# Designing a minibinder against a YqcC family protein

The target is a YqcC family protein from Cellvibrionaceae, possibly a single domain of it.

Target sequence: MNKQRAAIAVLLFKLETELRELQLWQNQPPSKEALASTQPFCLDTLELHQWLQFVFIKRISQLLDSGGALPNRCDITPYAEEYWPSSDSSFESLLSCLRQLDAAFVDNG

Starting binder: VSPLEAQWEIAQNPAAFEPFVRKMYRKIRRHRSRSSSRSRSSSSSSEEEEEDEEEEEALERMRERALQMLLFELEFLLLSL

In silico complex, binder last:
Amino acid sequence: MNKQRAAIAVLLFKLETELRELQLWQNQPPSKEALASTQPFCLDTLELHQWLQFVFIKRISQLLDSGGALPNRCDITPYAEEYWPSSDSSFESLLSCLRQLDAAFVDNG
Amino acid sequence: VSPLEAQWEIAQNPAAFEPFVRKMYRKIRRHRSRSSSRSRSSSSSSEEEEEDEEEEEALERMRERALQMLLFELEFLLLSL
Repeated sequence: MNKQRAAIAVLLFKLETELRELQLWQNQPPSKEALASTQPFCLDTLELHQWLQFVFIKRISQLLDSGGALPNRCDITPYAEEYWPSSDSSFESLLSCLRQLDAAFVDNG
Repeated sequence: VSPLEAQWEIAQNPAAFEPFVRKMYRKIRRHRSRSSSRSRSSSSSSEEEEEDEEEEEALERMRERALQMLLFELEFLLLSL
């Protein structure tokens, strides 16, 4: 596992931790119909934290576990910063984690 | 229509892309309204015009980034096999 993939794995674990601390991590998954949304980010059926837990983290973890290719970009932060404004300090750690994730996918090579 | 086909259409067709940006903005506004316990009783046309101008500024800010976010989601779908 190269340094980029290791950093992303650590950041995914941190993201789960942040969601749990904010009471945004849920045990019951969304319905199959909600997860089958054709809209980007499941905008019509999921809140952002549900998309992060059940789509983003799940999918990137699967790619890491399989040794599959990762996306060349991650652009969650613009949506997240509007969704959880930085004026509310309770979300600062979560937003910082997402900014680090966005930066981690950028290929410097 | 598959999620990949639907989202590709949004990415390449301005008539589909603009509603996507507006949906994203409206979702953000609904989320923030619930968090702030904001009253929703409004019938003033002057307040609606100010909100429209603020909405258009926010949409402009988001439009450039929304395309990049959509391209990320498309790559994500392609990698999902």

All structures and binding outcomes here are computed predictions, and none has been measured in an assay.

## Candidate 1

The S2->T/A58->I/F72->G variant is predicted to bind far better than the starting design and becomes the best design so far. In the binder's third helix, F72 lies against target F41, W51, F56, P71, R73, C74 and I76, whereas glycine only grazes R73. Binder E73 now rests on target F41 and W51, so removing the ring may let the helix settle differently. Binder T2 and I58 make only glancing contacts, but no mutation is tested alone.

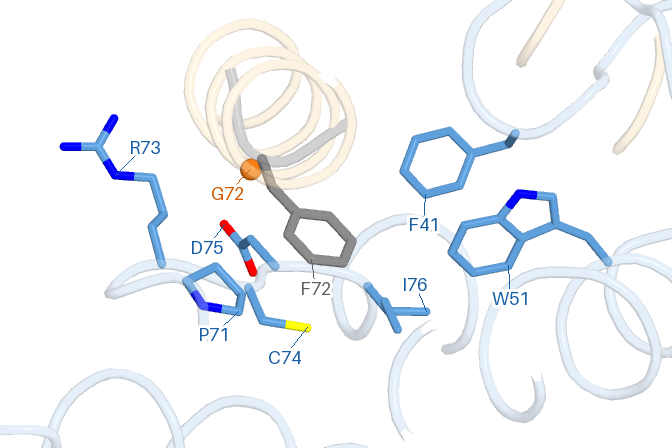
F72->G near target F41, W51, P71 and R73, with the old side chain gray, the new one orange and target residues blue. Dashes in these pictures mark polar contacts in a single prediction; the text follows the consensus of the predictions, so the two can differ.

## Candidate 2

The predicted effect of Q7->I/R61->I/L71->R on affinity is strongly detrimental, and the mutations are dropped. In the first helix, isoleucine at 7 still touches target P40 but cannot make glutamine's hydrogen bond to the T38 backbone. Binder position 61 loses its salt bridge to target E82, and the new arginine at 71 puts a like charge beside target R73. Any of these could contribute.

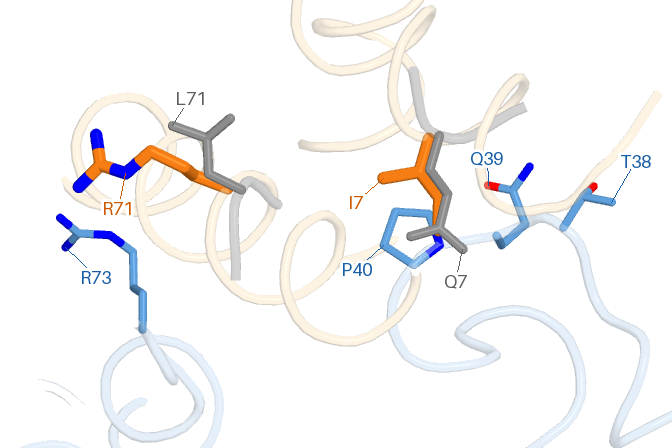
Q7->I and L71->R with target T38, Q39, P40 and R73.

## Candidate 3

With K23->R/Q68->K/L79->F in place, the target is predicted to be engaged far less well than by the best design so far, which stands. Binder position 23 keeps its hydrogen bond to target Q39, and phenylalanine at 79 covers target A69, L70 and P71 as leucine does. Lysine at 68 exchanges a hydrogen bond to target R73 for a salt bridge to D75. These reasonable-looking contacts do not explain the loss.

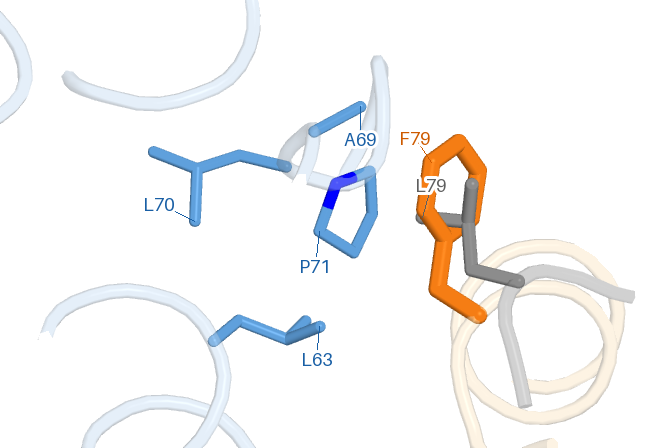
L79->F with target L63, A69, L70 and P71.

## Candidate 4

The S80->T variant is expected to bind about as well as the best design so far and is not kept. Near the binder's C-terminus, serine has no steady contact, while threonine's extra methyl group allows packing against target L63. This small hydrophobic addition apparently buys little.

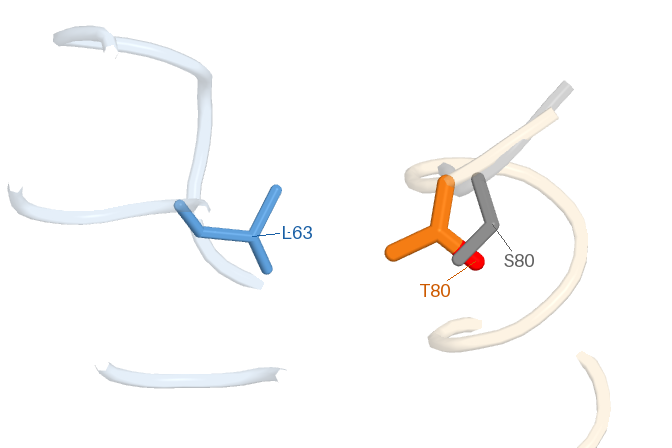
S80->T beside target L63.

## Candidate 5

The computed effect of I10->F on affinity is strongly detrimental, so isoleucine stays. It rests on target P40, whereas phenylalanine finds no stable partner, and binder P3 also loses target T38. The larger ring probably fits poorly where the first helix meets this target loop.

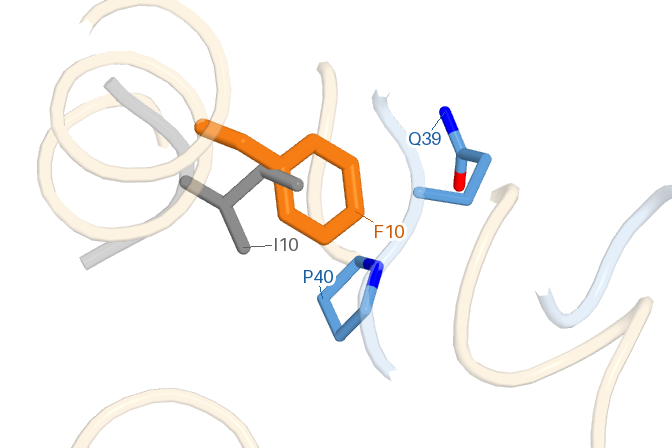
I10->F near target Q39 and P40.

## Candidate 6

With E73->Q/L79->A in place, predicted binding improves, and this becomes the best design so far. Binder position 73 gives up a salt bridge to target R59 and contact with W51. Glutamine instead lies against P40 and F41 and hydrogen-bonds to the F41 backbone, a role suited to its neutral amide. Alanine at 79 keeps only target P71 of leucine's partners, but its backbone gains a hydrogen bond to R59. Either mutation could account for the gain.

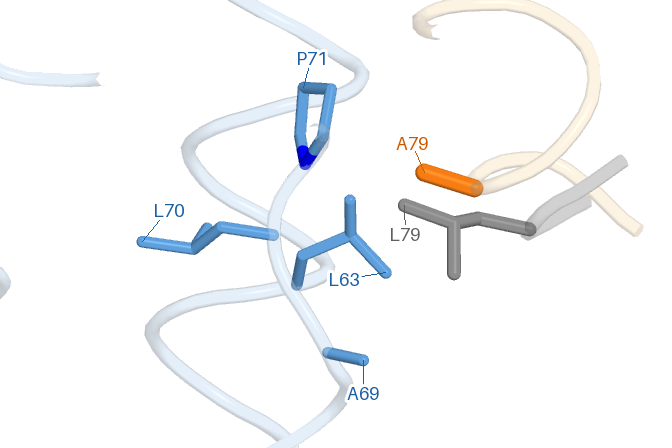
L79->A with target L63, A69, L70 and P71.

## Candidate 7

The P3->L variant is predicted to bind far worse and is discarded. Both residues touch target T38, although binder Q7 loses its packing against target Q39. The contacts explain little, but proline's rigid ring may help shape the start of the first helix.

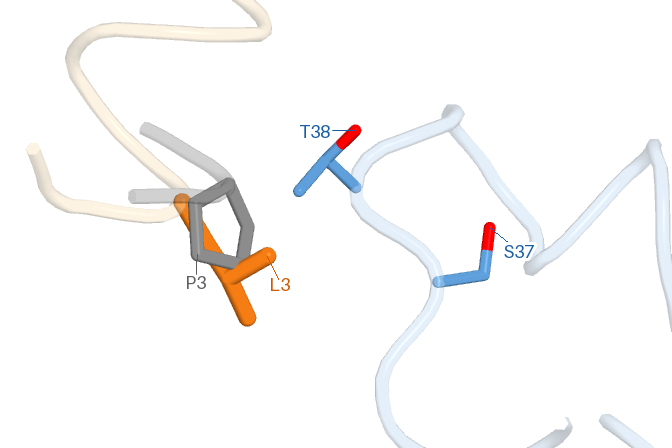
P3->L beside target S37 and T38.

## Candidate 8

For E75->Q/F76->M, no appreciable effect on affinity is expected, and neither mutation is kept. Binder position 75 lies against target R73 with or without its charge. At 76, methionine retains target W51 and F56 but trades V55, R59 and I60 for P71 and C74. A flexible hydrophobic chain seems able to stand in for the ring.

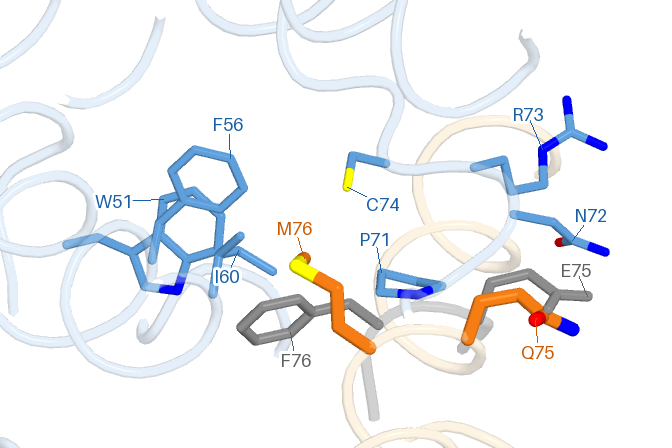
F76->M and E75->Q with target W51, F56, I60, P71, R73 and C74.

## Candidate 9

With Q7->K/A79->I/S80->W in place, modelled binding is far weaker than for the best design so far, which is retained. Lysine at binder position 7 loses glutamine's hydrogen bonds to the target T38 and Q39 backbone, along with its packing. Isoleucine at 79 reaches target L63 and L70, and tryptophan at 80 lies against R59, but both positions lose their hydrogen bonds to R59. The added bulk apparently cannot repay the polar losses.

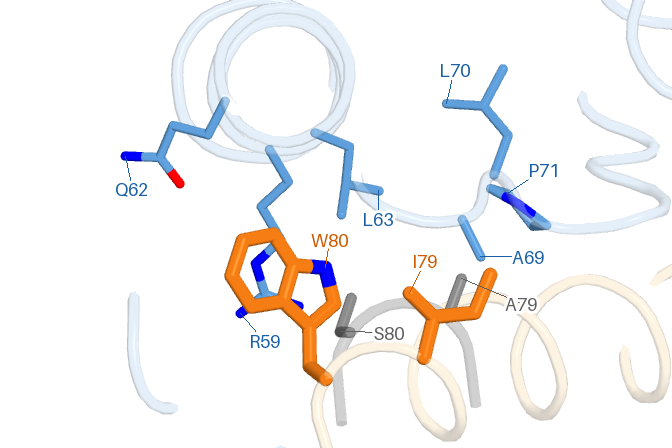
A79->I and S80->W with target R59, L63, L70 and P71.

## Candidate 10

The P3->E/E75->Q variant is predicted to bind far worse and is set aside. Binder positions 3 and 75 still touch target T38 and R73, respectively, but the backbones of binder A79 and S80 let go of target R59. Since E75->Q is tolerated in candidate 8 and P3->L alone is costly, losing the proline is the likelier cause.

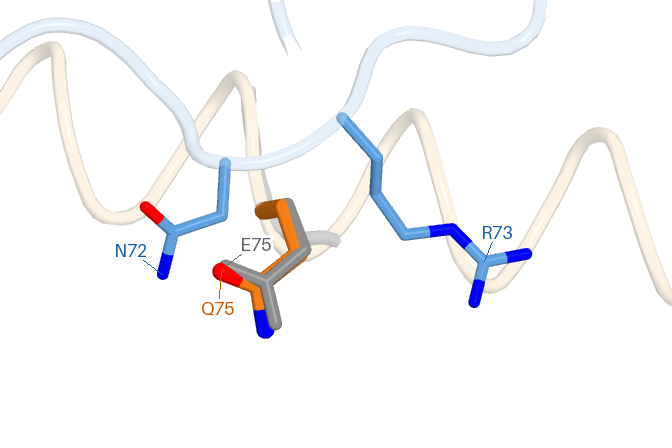
E75->Q beside target N72 and R73.

## Candidate 11

The expected effect of A6->L/R65->I/A79->S on affinity is strongly detrimental, and none is carried forward. No reliable bound structure emerges, so only the old contacts can be read. Binder A6 grazes target T38, A79 touches P71, and R65 forms salt bridges with E81 and E82 and a hydrogen bond to the P78 backbone. Isoleucine can make none of arginine's polar bonds, a plausible but unisolated cause.

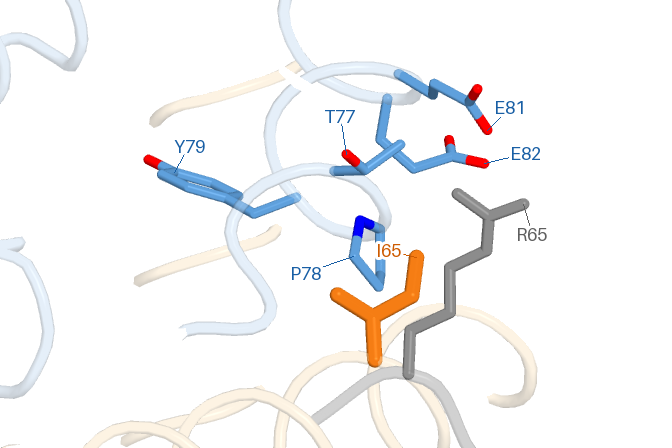
R65->I near target P78, E81 and E82.

## Candidate 12

With Q73->P in place, the target is predicted to be held far less well, so glutamine stays. Proline loses the packing on target P40 and F41 and the hydrogen bond to the F41 backbone, and only brushes target R73. Lacking a backbone NH, it probably also distorts the binder's third helix.

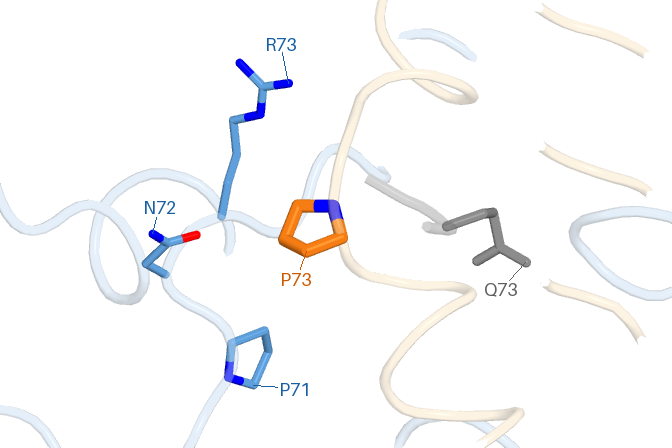
Q73->P near target P71, N72 and R73, with the old binder laid onto the new pose.

## Candidate 13

The G72->E variant is computed to bind far worse and is dropped. Glycine only skims target R73, C74 and D75, whereas glutamate presses against C74 and D75, bringing acid next to acid. Binder L70 also loses target P40. Together with candidate 1, this suggests that a large side chain here hinders the helix's approach.

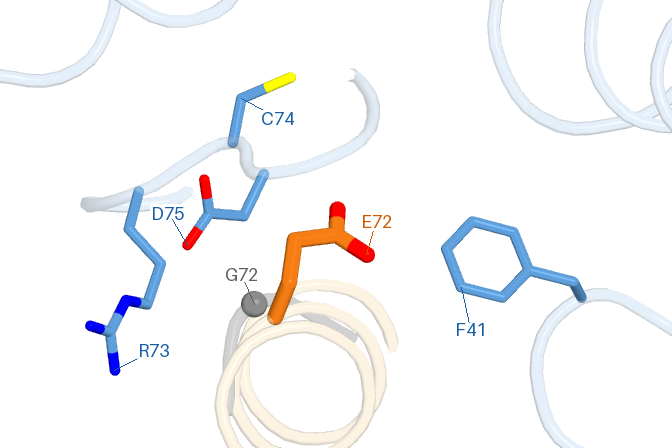
G72->E with target F41, R73, C74 and D75.

## Candidate 14

The predicted effect of Q68->D on affinity is beneficial, making this the best design so far. Glutamine lies against target D75 and P78, while aspartate forms a salt bridge with target R73. Binder L71 also gains contact with that arginine, and M69 with target P78. Charge pairing probably helps, although binder R65 loses its bridge to target E81.

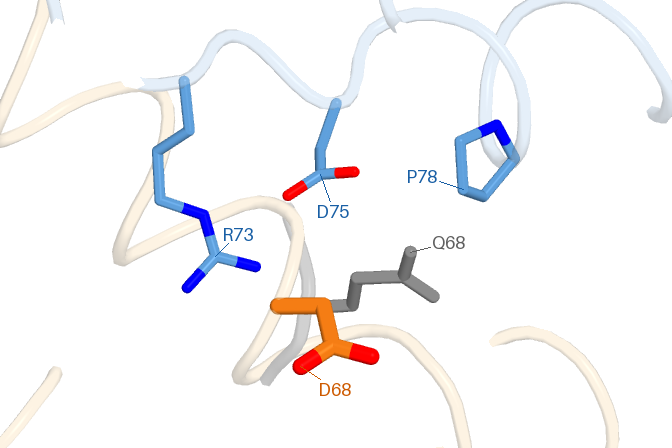
Q68->D with target R73, D75 and P78.

## Candidate 15

With W8->Q/M24->L/M69->L in place, predicted binding is weaker than for the best design so far, which is unchanged. Binder position 8 has no steady target contact either way. The leucines keep the methionines' target partners: L43 and Y79 for position 24, and F41, P78 and Y79 for position 69. However, binder Q7 loses its hydrogen bonds to the target backbone and P3 leaves target T38, suggesting an indirect shift of the first helix.

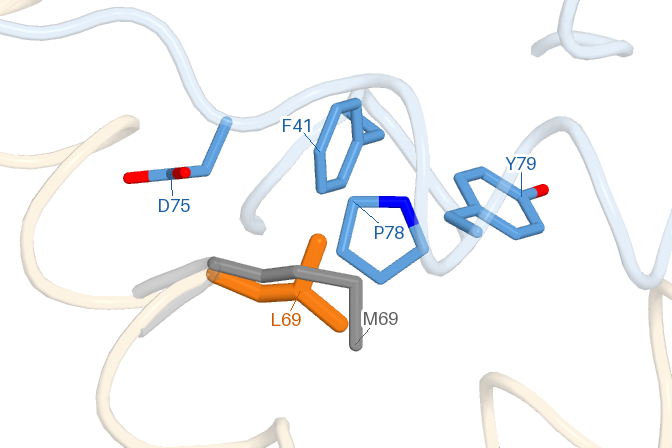
M69->L with target F41, D75, P78 and Y79.

## Candidate 16

The D68->Q/F76->L/S80->T variant is expected to bind about as well as the best design so far and is not adopted. Binder position 68 trades its salt bridge to target R73 for contact with D75. Leucine at 76 keeps target R59 and I60 and gains W51 in place of V55 and F56, while threonine at 80 adds L63 but loses the hydrogen bonds to R59. Since reversing a helpful mutation costs nothing overall, the other two may compensate.

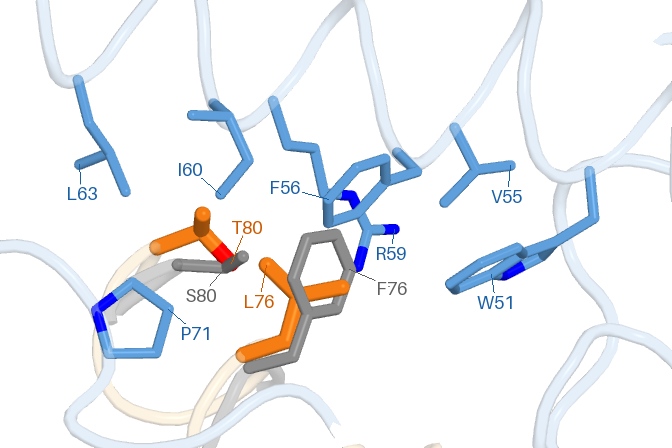
F76->L and S80->T with target W51, V55, F56, R59, I60 and L63.

## Candidate 17

For E75->D, essentially no effect on affinity is predicted, and the binder keeps glutamate. Both acids lie against target R73 without forming a salt bridge, which may be why side-chain length matters little.

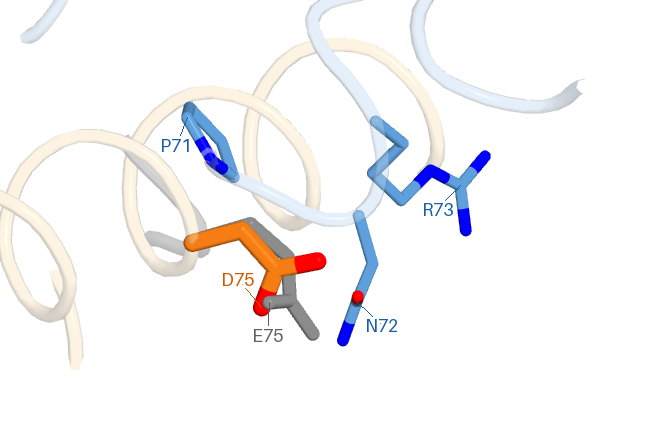
E75->D with target P71, N72 and R73.

## Candidate 18

With R34->H/Q73->L/F76->S in place, modelled binding is far weaker, and the mutations are discarded. In the binder's second helix, position 34 loses its salt bridge to target E47. Leucine at 73 packs against target P40, F41 and W51 but cannot hydrogen-bond through its side chain. Serine at 76 touches only target P71, leaving V55, F56, R59 and I60. Each loss could matter.

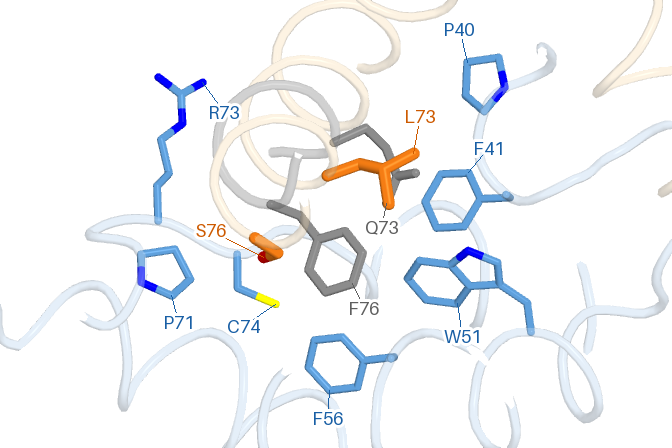
F76->S and Q73->L with target P40, F41, W51, F56 and P71.

## The final design and what the target wants

Candidate 14 is the best overall. It carries S2->T/A58->I/Q68->D/F72->G/E73->Q/L79->A and is predicted to bind far better than the starting design, with a confidently modelled interface.

Final sequence: VTPLEAQWEIAQNPAAFEPFVRKMYRKIRRHRSRSSSRSRSSSSSSEEEEEDEEEEEILERMRERALDMLLGQLEFLLASL

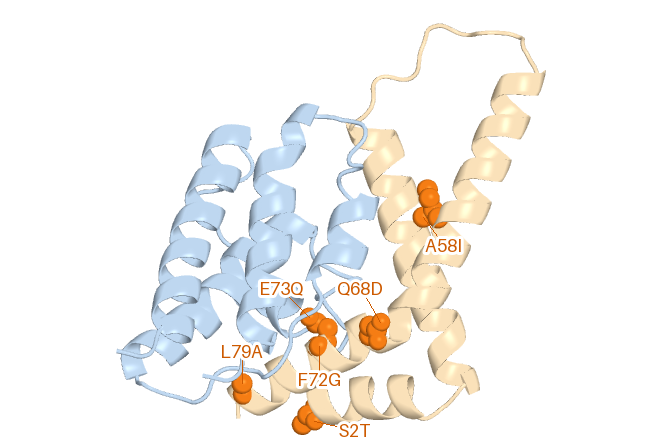
The final complex, with the target pale blue, the binder pale orange and side chains that differ from the start as orange spheres.

The predictions favor a close fit to the target loop from T38 to L43. The binder achieves it with proline at 3, isoleucine at 10, and glutamines at 7 and 73 that hydrogen-bond to the target backbone. Hydrophobic binder residues F20, M24, I28 and M69 cover target P40, F41, L43 and Y79, although their individual importance is not tested.

Along the third helix, the predictions favor glycine at 72 and a sizeable hydrophobic residue at 76, facing the target surface around F56 and I60. Phenylalanine, methionine and leucine all appear workable there. Alanine at 79 and serine at 80 accompany hydrogen bonds to target R59, while positions 75 and 80 tolerate conservative changes.

The favored design also pairs charges: binder D68 with target R73, K27 and R34 with E47, and R32 and R61 with E82. Only the aspartate is tested alone.

The predictions argue against replacing binder P3, or placing phenylalanine at 10, glutamate at 72 or proline at 73. Less directly, they disfavor losing Q7 or the interface arginines and putting positive charge beside target R73. Extra contacts alone do not ensure better predicted binding.